# Designing a minibinder against a Gallaecimonas DUF306 protein

The binder covers a stretch of β-sheet and the adjoining loops on a DUF306 domain-containing protein from Gallaecimonas. This surface mixes positively charged side chains and small polar residues with exposed aromatic and methionine groups.

Target sequence: MDKRFWLWATMAMLAGCQRPDDPSFYDTQWYLAPETVQGPLRTAASGTKGVTLRLTSDGKLSGSSGCNRYFGSYQLVNGTAFQVGAIGSTKMACLGELMQGEGLFLDRLSKANWLEQEGDTLKLYSDGFETPLRFRQQR

Starting binder, a helical minibinder of 93 residues: MSGLSEKERRRIEKKEKLLAELEEIFKESIEKAKKMDSIEDAIEYIEDELDKKMDELEAGIDERDMKEIFERYDEFHAEFMREVEEIFHHHHQ

Predicted starting complex, target first:
Amino acid sequence: MDKRFWLWATMAMLAGCQRPDDPSFYDTQWYLAPETVQGPLRTAASGTKGVTLRLTSDGKLSGSSGCNRYFGSYQLVNGTAFQVGAIGSTKMACLGELMQGEGLFLDRLSKANWLEQEGDTLKLYSDGFETPLRFRQQR
Amino acid sequence: MSGLSEKERRRIEKKEKLLAELEEIFKESIEKAKKMDSIEDAIEYIEDELDKKMDELEAGIDERDMKEIFERYDEFHAEFMREVEEIFHHHHQ
Repeated sequence: MDKRFWLWATMAMLAGCQRPDDPSFYDTQWYLAPETVQGPLRTAASGTKGVTLRLTSDGKLSGSSGCNRYFGSYQLVNGTAFQVGAIGSTKMACLGELMQGEGLFLDRLSKANWLEQEGDTLKLYSDGFETPLRFRQQR
Repeated sequence: MSGLSEKERRRIEKKEKLLAELEEIFKESIEKAKKMDSIEDAIEYIEDELDKKMDELEAGIDERDMKEIFERYDEFHAEFMREVEEIFHHHHQ
């Protein structure tokens, strides 16, 4: 589902992985930017917990989906092509749009196919969606 | 632990540390809930405290152990809900 752009590995190698004092990607708490999404996903991203993503260099992903916590495994191929394994989660019940937003987020995450960093934004592309989920390092 | 590699020992220590810290948060949160004005404040408090601890330590936990960690998280959260319902039911009687 890549959209007509040269998503080539050099972009990730040139920009994304090298910050003087910070891993650009790994072991960082990434927050879904609520202003870049709509509906129940915005509600989840705007909630008390937010929607978050943390990636470790050993292939684990984890965070909040708005209501519950989740974890799973992932692989990066050539630094950008992204595949997510099975996702486990806590099983708390929340009301209304938080549960809907959780479902939307986890569905997008499970369909992820491409990950790239552009400046302070982490972009996650997924099968079936024209635009990425956009994360930033601060709430 | 005789027979375990240092790597396996560290894995188990990290798991046990997080479990112990979640249990401590659960116990502390019950005591604090007794002094709070509403059940909603108590729920928000423990969820925030549990989630901060998970955010702090979760990255070091092996995938094999994360299911157990989440099960204990759910158990502590559910028991907390039962305890605060009792606390605030008594408070309103």

The binder meets the target with its second and third helices. Each round mutates the baseline, the most favorable design up to that point, and is compared with it. All structures and binding effects here are computed, and none has been tested in the laboratory.

## Round 1: M66I + Y73M + D74K

All of these mutations fall in helix 3. Binder Met66 rests against target Phe71, and Tyr73 against target Arg69, Thr90 and Met92. Binder Asp74 touches target Thr90 and hydrogen-bonds to the backbone of Lys91.

The result is a large predicted loss, with no reliable placement for the binder. Removing the aromatic ring or putting a positive charge near target Lys91 could be responsible, but the effects cannot be separated.

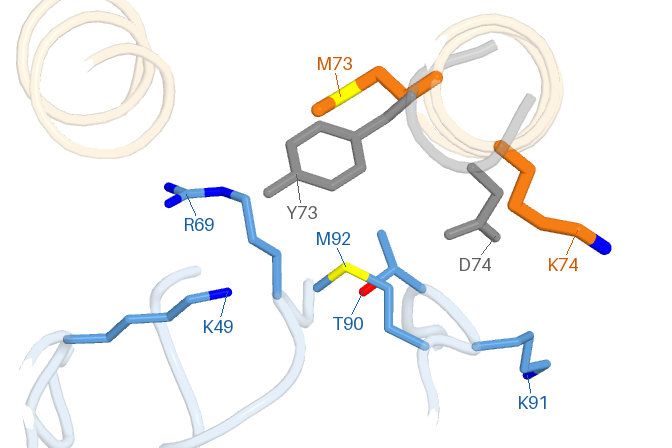
Y73M + D74K overlaid on the earlier pose near target Arg69, Thr90, Lys91 and Met92, with old side chains gray, new ones orange and target residues blue. Here and below, any dashes link polar atoms that lie close in one sampled model; some don't hold up in repeat predictions, and the text doesn't count them.

## Round 2: M54K + A59G + D74L

In helix 2, binder Met54 lies against target Arg69, while Ala59 only grazes target Asp27, Arg54 and Thr56. Binder Asp74 holds the target's Lys91 backbone.

The combination is predicted to impair binding severely, and the model cannot settle on a complex. Lysine may repel target Arg69, glycine may loosen the helix, and leucine cannot make the aspartate's hydrogen bond.

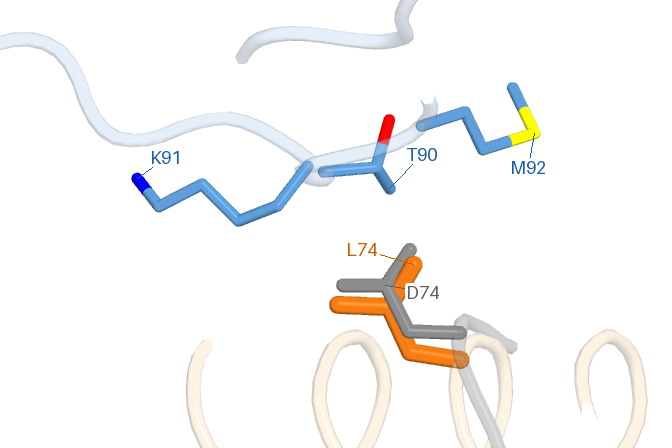
D74L superimposed on the earlier pose, beside target Thr90, Lys91 and Met92.

## Round 3: E47R + D62E + E63L

Binder Glu47, in helix 2, forms a salt bridge with target Lys49. Binder Asp62 sits in a loop without lasting target contact, and Glu63, in helix 3, leans on target Lys60.

The modelled interface improves, and this design becomes the baseline. Binder Arg47 reaches target Met92 and the backbone of Cys67, while binder Asp48 takes up a salt bridge to target Lys49. Leu63 covers target Lys60, Phe71, Gly72 and Ser73, and Glu62 stays unengaged. A nonpolar side chain plausibly suits the patch around Phe71 better than glutamate, though Arg47 may contribute too.

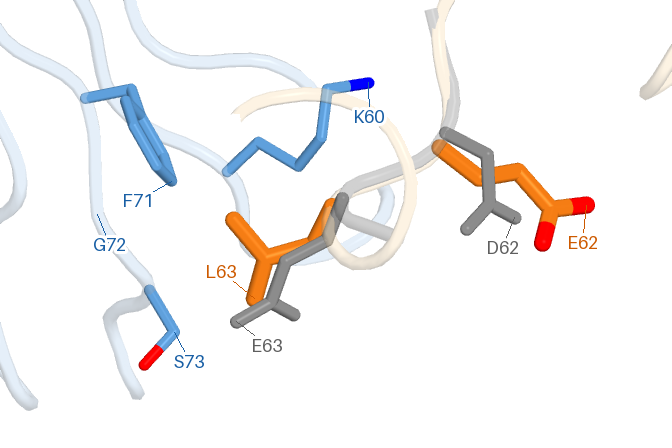
E63L + D62E with target Lys60, Phe71, Gly72 and Ser73.

## Round 4: A59M + K67A

Binder Ala59 brushes target Asp27, Thr56 and Lys60, and Lys67 in helix 3 skims target Phe71.

Together the mutations are predicted to be very harmful. Met59 finds no lasting partner, and Ala67 remains marginal. Elsewhere, binder Arg47 loses its bond to target Cys67, and binder Tyr73 leaves target Arg69. These distant changes suggest a disturbed fit, but the local contacts do not explain so large an effect.

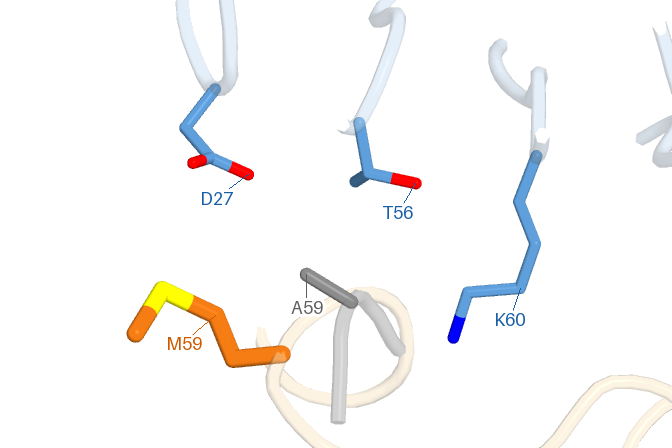
A59M near target Asp27, Thr56 and Lys60.

## Round 5: M54S + K67M

Binder Met54 supports target Arg69, whereas binder Lys67 sits at the fringe of target Phe71.

The pair is predicted to diminish binding sharply, and no dependable binding mode emerges. Serine is probably too short to replace methionine along the arginine side chain, although the mutation at position 67 may share responsibility.

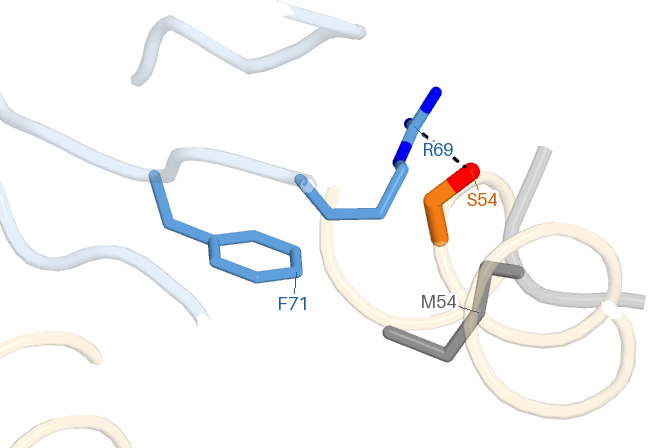
M54S with target Arg69 and Phe71.

## Round 6: E58Y + F70V

Binder Glu58, in helix 2, hydrogen-bonds to target Ser62 and pairs with Arg69. Binder Phe70, in helix 3, spans target Arg69, Tyr70, Phe71, Ser89 and Thr90.

The modelled interface deteriorates badly. The binder changes position, with Tyr58 against target Phe71 and Val70 reaching only Phe71 and Gly88. Binder Phe26 and Ile46 now meet target Met92, but binder Leu63 slips off Phe71 and Gly72. The new contacts apparently cannot replace a salt bridge and a broad aromatic surface.

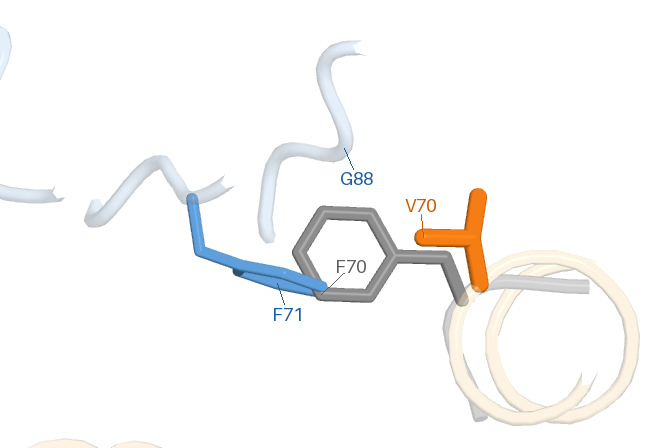
F70V beside target Phe71 and Gly88, with the old binder overlaid on the new pose.

## Round 7: R47V + E58V

Binder Arg47 touches target Met92 and bonds to the Cys67 backbone. Binder Glu58 links target Ser62 and Arg69.

A large predicted loss follows, and the binder moves on the target. Val47 contacts target Lys49 and Met92, while Val58 rests on Lys60 and bonds to it through its backbone. Binder Asp55 lets go of target Gln29, and Leu63 leaves Phe71 and Gly72. Valine has no polar tip, so the lost side-chain bonds are a likely cause.

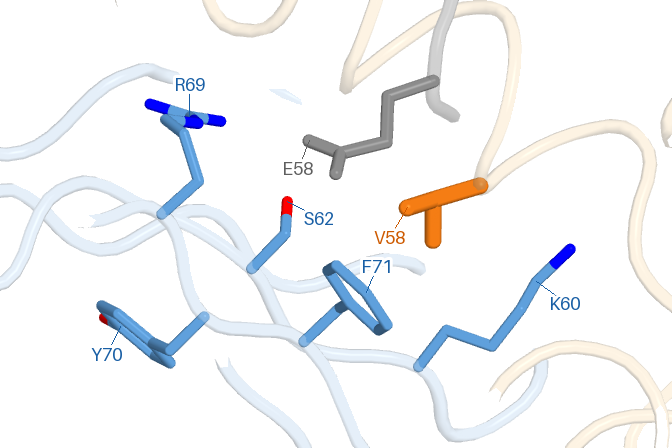
E58V among target Lys60, Ser62, Arg69, Tyr70 and Phe71.

## Round 8: R47L + I61V

Binder Arg47 extends to target Cys67 and Met92. Binder Ile61, in the loop between helices 2 and 3, makes glancing contact with target Lys60.

These mutations are predicted to impair binding greatly. Val61 gains a backbone hydrogen bond to target Lys60, but Leu47 merely brushes Lys49. The binder's Asp48 salt bridge and Tyr73's contact with target Arg69 both disappear. Together with round 7, this suggests that position 47 benefits from arginine's reach and hydrogen bonding, though neither round changes it alone.

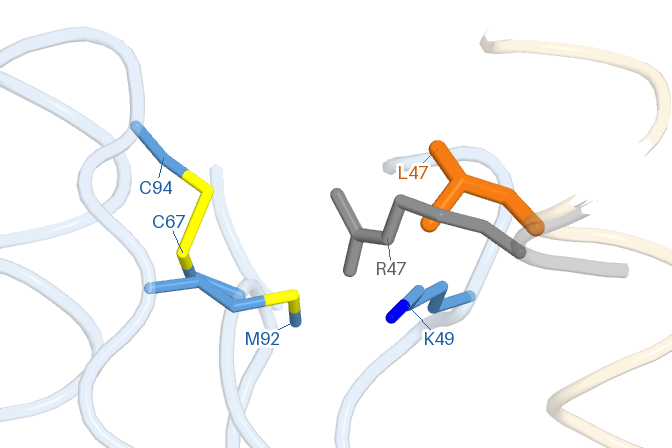
R47L near target Lys49, Cys67, Met92 and Cys94.

## Round 9: E58T + L63F

Binder Glu58 engages target Ser62 and Arg69, and binder Leu63 covers target Lys60, Phe71, Gly72 and Ser73.

Predicted binding falls steeply, and the binder's position becomes uncertain. Threonine is short and uncharged, so it cannot reproduce the salt bridge. This round alone cannot tell whether the bulkier Phe63 also matters.

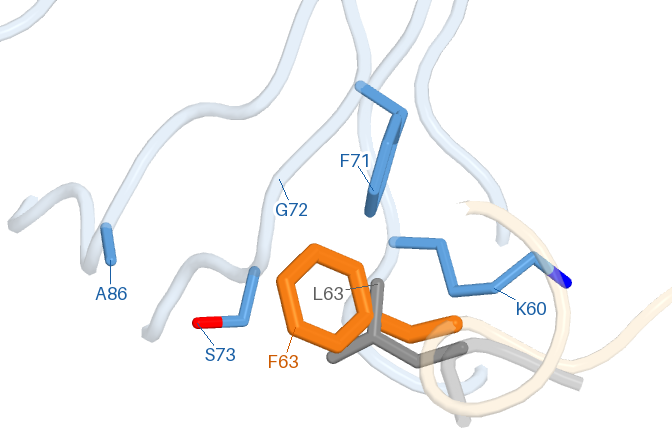
L63F laid over the earlier pose, with target Lys60, Phe71, Gly72, Ser73 and Ala86.

## Round 10: E71D

Binder Glu71 lies in helix 3 and has no persistent partner on the target.

Shortening it is predicted to be helpful, and Asp71 joins the baseline. The new residue also stays clear of the target, so the contacts offer no explanation for the gain.

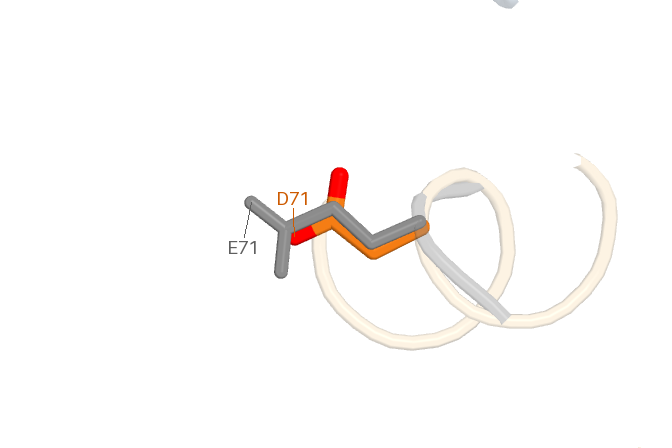
E71D, with no target residue near enough to be drawn.

## Round 11: E58D

In the current baseline, binder Glu58 bonds to target Ser62, pairs with Arg69 and makes a backbone hydrogen bond to Lys60. Aspartate keeps the charge but is one methylene shorter.

The mutation is predicted to diminish binding drastically. Asp58 only skims target Lys60 and Ser62. Binder Ile61 picks up a backbone bond to Lys60, but binder Asp51 and Tyr73 lose target Arg69, and Met66 loses Lys60. Because this mutation stands alone, it gives good evidence that charge is insufficient here: glutamate's length appears necessary to reach its partners.

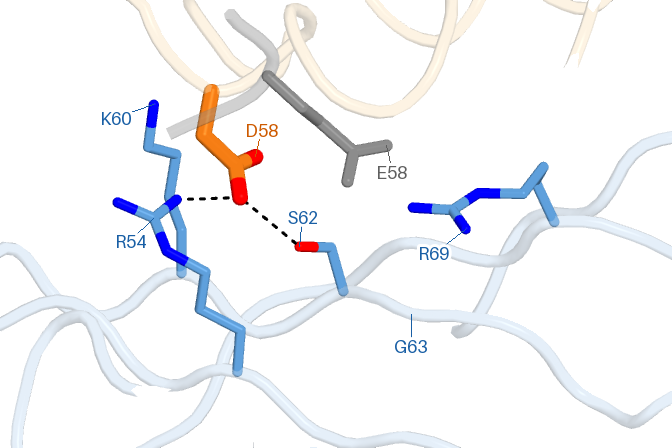
E58D with target Arg54, Lys60, Ser62, Gly63 and Arg69.

## Round 12: K35E + D55S

Binder Lys35, in helix 1, does not engage the target. Binder Asp55, in helix 2, forms a salt bridge with target Arg69.

The pair is predicted to be harmful. Ser55 keeps a hydrogen bond to Arg69, and Glu35 remains out of contact. Binder Glu58, Phe70 and Asp74 add contacts, while Met66 loses target Lys60. Serine's small hydroxyl may be a poor substitute for the carboxylate, but the charge reversal at position 35 could also contribute.

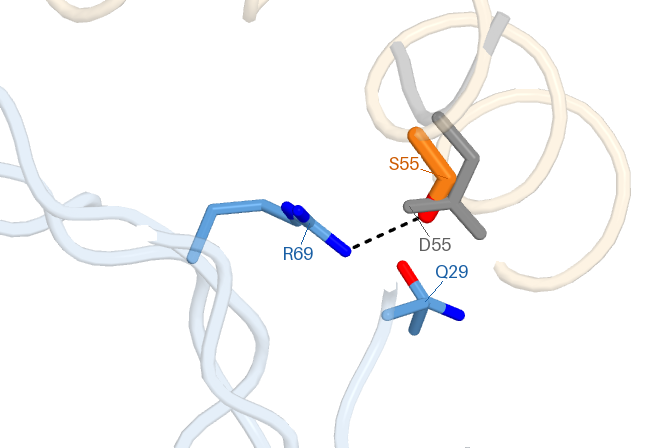
D55S beside target Gln29 and Arg69.

## Round 13: M54W + I61D

Binder Met54 lies along target Arg69, and the loop residue Ile61 lightly touches target Lys60.

The outcome is a heavy predicted loss, without a trustworthy docked structure. Tryptophan may crowd the arginine, or aspartate may unsettle the loop. Lysine, serine and tryptophan at position 54 all accompany large losses, which suggests a preference for a flexible, medium-sized nonpolar chain, although none is tested alone.

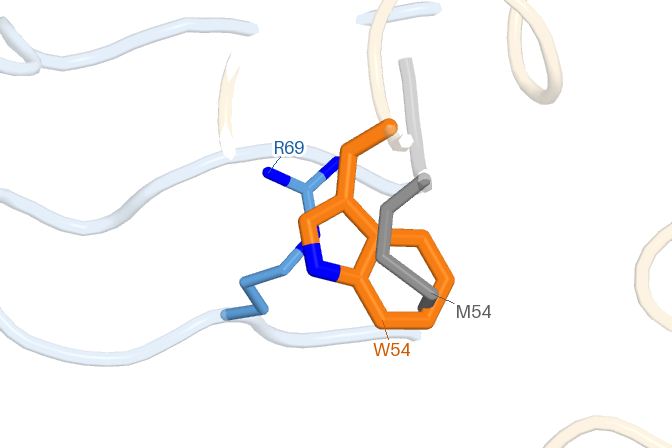
M54W near target Arg69, superimposed on the earlier pose.

## Round 14: F26L + D55N

Binder Phe26, in helix 1, makes no regular contact with the target. Binder Asp55 is paired with target Arg69.

This combination is predicted to boost binding, and both mutations enter the baseline. Asn55 hydrogen-bonds to target Gln29 and Arg69, although binder Tyr73 gives up its Arg69 contact. An amide can both donate and accept hydrogen bonds, which may let it bridge these residues where serine reaches only the arginine. Leu26 stays off the interface, but an indirect benefit from it cannot be excluded.

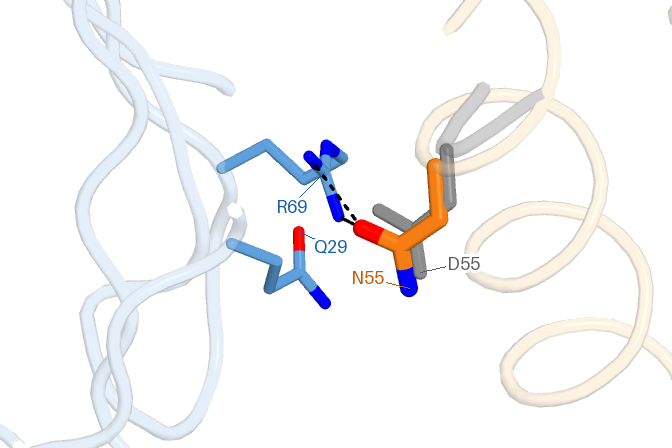
D55N with target Gln29 and Arg69.

## Round 15: N55D + L63Y

Binder Asn55 connects target Gln29 and Arg69, and binder Leu63 sits against target Lys60, Phe71 and Ser73.

The modelled interface deteriorates severely, leaving no well-defined complex. Earlier baselines dock with Asp55, so the reversal alone seems an unlikely cause. Tyrosine's size and hydroxyl group may fit poorly at position 63.

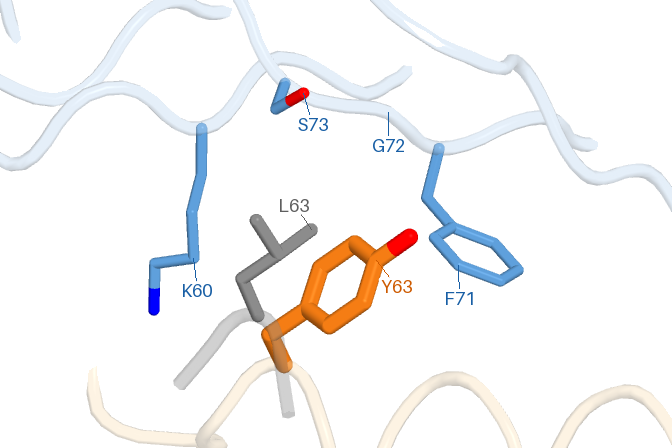
L63Y near target Lys60, Phe71, Gly72 and Ser73.

## Round 16: D51E + A59L + I61A

Binder Asp51, in helix 2, touches target Lys49 and pairs with Arg69. Binder Ala59 grazes target Asp27, Arg54, Thr56 and Lys60, and Ile61 also brushes Lys60.

The set is predicted to impair binding, even though it adds contacts. Glu51 forms salt bridges with target Lys49 and Arg69, Leu59 meets Asp27 and Arg54, and Ala61 bonds through its backbone to Lys60. Binder Asn55 also reaches target Arg54. However, binder Arg47 loses target Met92 and the Ala93 backbone, its hydrogen-bond partner in this baseline. That loss may outweigh the additions.

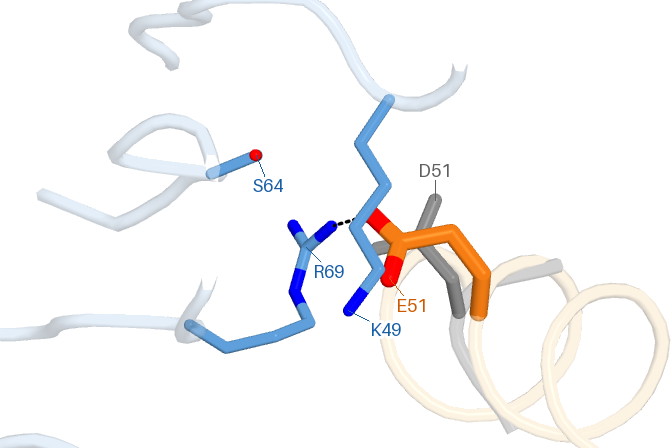
D51E with target Lys49, Ser64 and Arg69.

## Round 17: L63F + F70Y

Binder Leu63 contacts target Lys60, Phe71 and Ser73. Binder Phe70 lies across target Arg69, Tyr70, Phe71, Ser89 and Thr90.

The pair is predicted to be harmless but no real gain, so the baseline is unchanged. Phe63 keeps leucine's partners and adds target Gly72. Binder Tyr70 preserves the ring contacts and hydrogen-bonds to the backbone of target Tyr70. Tolerance of Phe63 here points to E58T as the likelier problem in round 9, though the surrounding sequence differs.

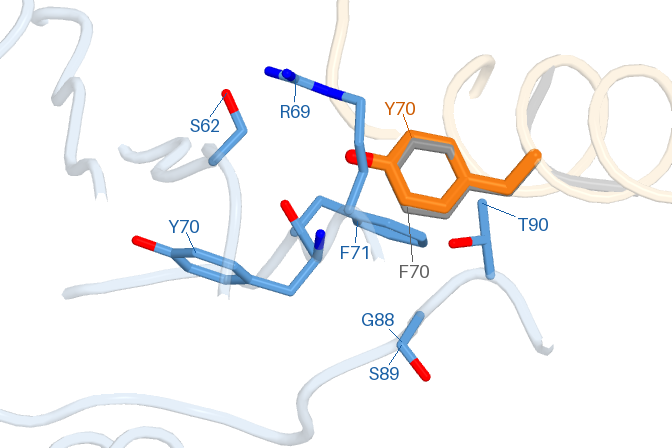
F70Y among target Ser62, Arg69, Tyr70, Phe71, Gly88, Ser89 and Thr90.

## Round 18: D51I

Binder Asp51 lies against target Lys49 and makes a salt bridge with Arg69.

On its own, this mutation brings a large predicted loss, and the binder can no longer be placed with confidence. Isoleucine puts a branched nonpolar group beside positive charges and cannot pair with them, which probably explains the result.

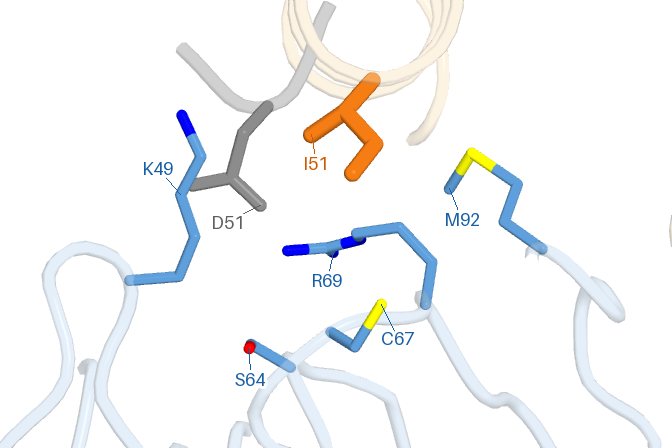
D51I near target Lys49, Ser64, Cys67, Arg69 and Met92.

## The final design

The best design overall comes from round 14 and carries F26L + E47R + D55N + D62E + E63L + E71D. Its interface is modelled with confidence, and it is predicted to bind far better than the starting design.

Final binder: MSGLSEKERRRIEKKEKLLAELEEILKESIEKAKKMDSIEDAIEYIRDELDKKMNELEAGIELRDMKEIFDRYDEFHAEFMREVEEIFHHHHQ

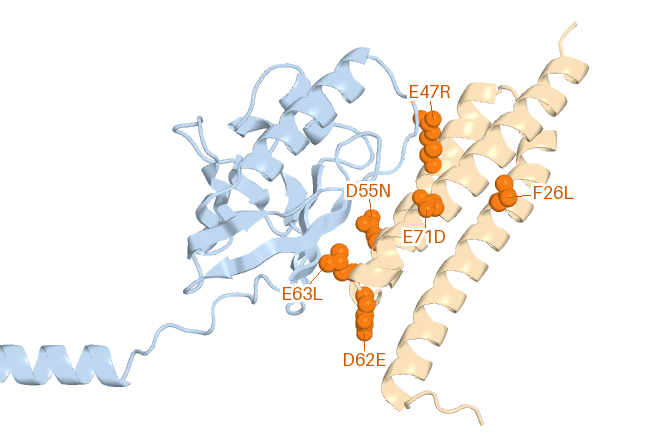
The final complex, with the target pale blue, the binder pale orange and side chains that differ from the start as orange spheres.

## What this target wants

The predictions favor a polar face on helix 2, organized around target Arg69. The clearest requirements are glutamate at binder position 58, long enough to reach target Ser62 and Arg69, and an acidic residue at 51. Combined mutations also support flexible Met54 against Arg69, Asn55 bridging target Gln29 and Arg69, and Arg47 reaching target Met92 and the nearby backbone.

On helix 3, the predictions favor nonpolar cover for target Phe71 and its neighbors: leucine or possibly phenylalanine at binder position 63, methionine at 66, and phenylalanine or possibly tyrosine at 70. Binder Tyr73, Asp74 and His77 hold the target loop from Thr90 to Met92, though their individual contributions are untested.

The models argue against shortening or neutralizing binder Glu58 and against a nonpolar replacement for Asp51. With less certainty, they disfavor replacing Met54 or Asp74, aliphatic residues at 47, larger residues at 59, tyrosine at 63 and a small side chain at 70. Extra contacts do not guarantee a predicted gain when existing ones are lost.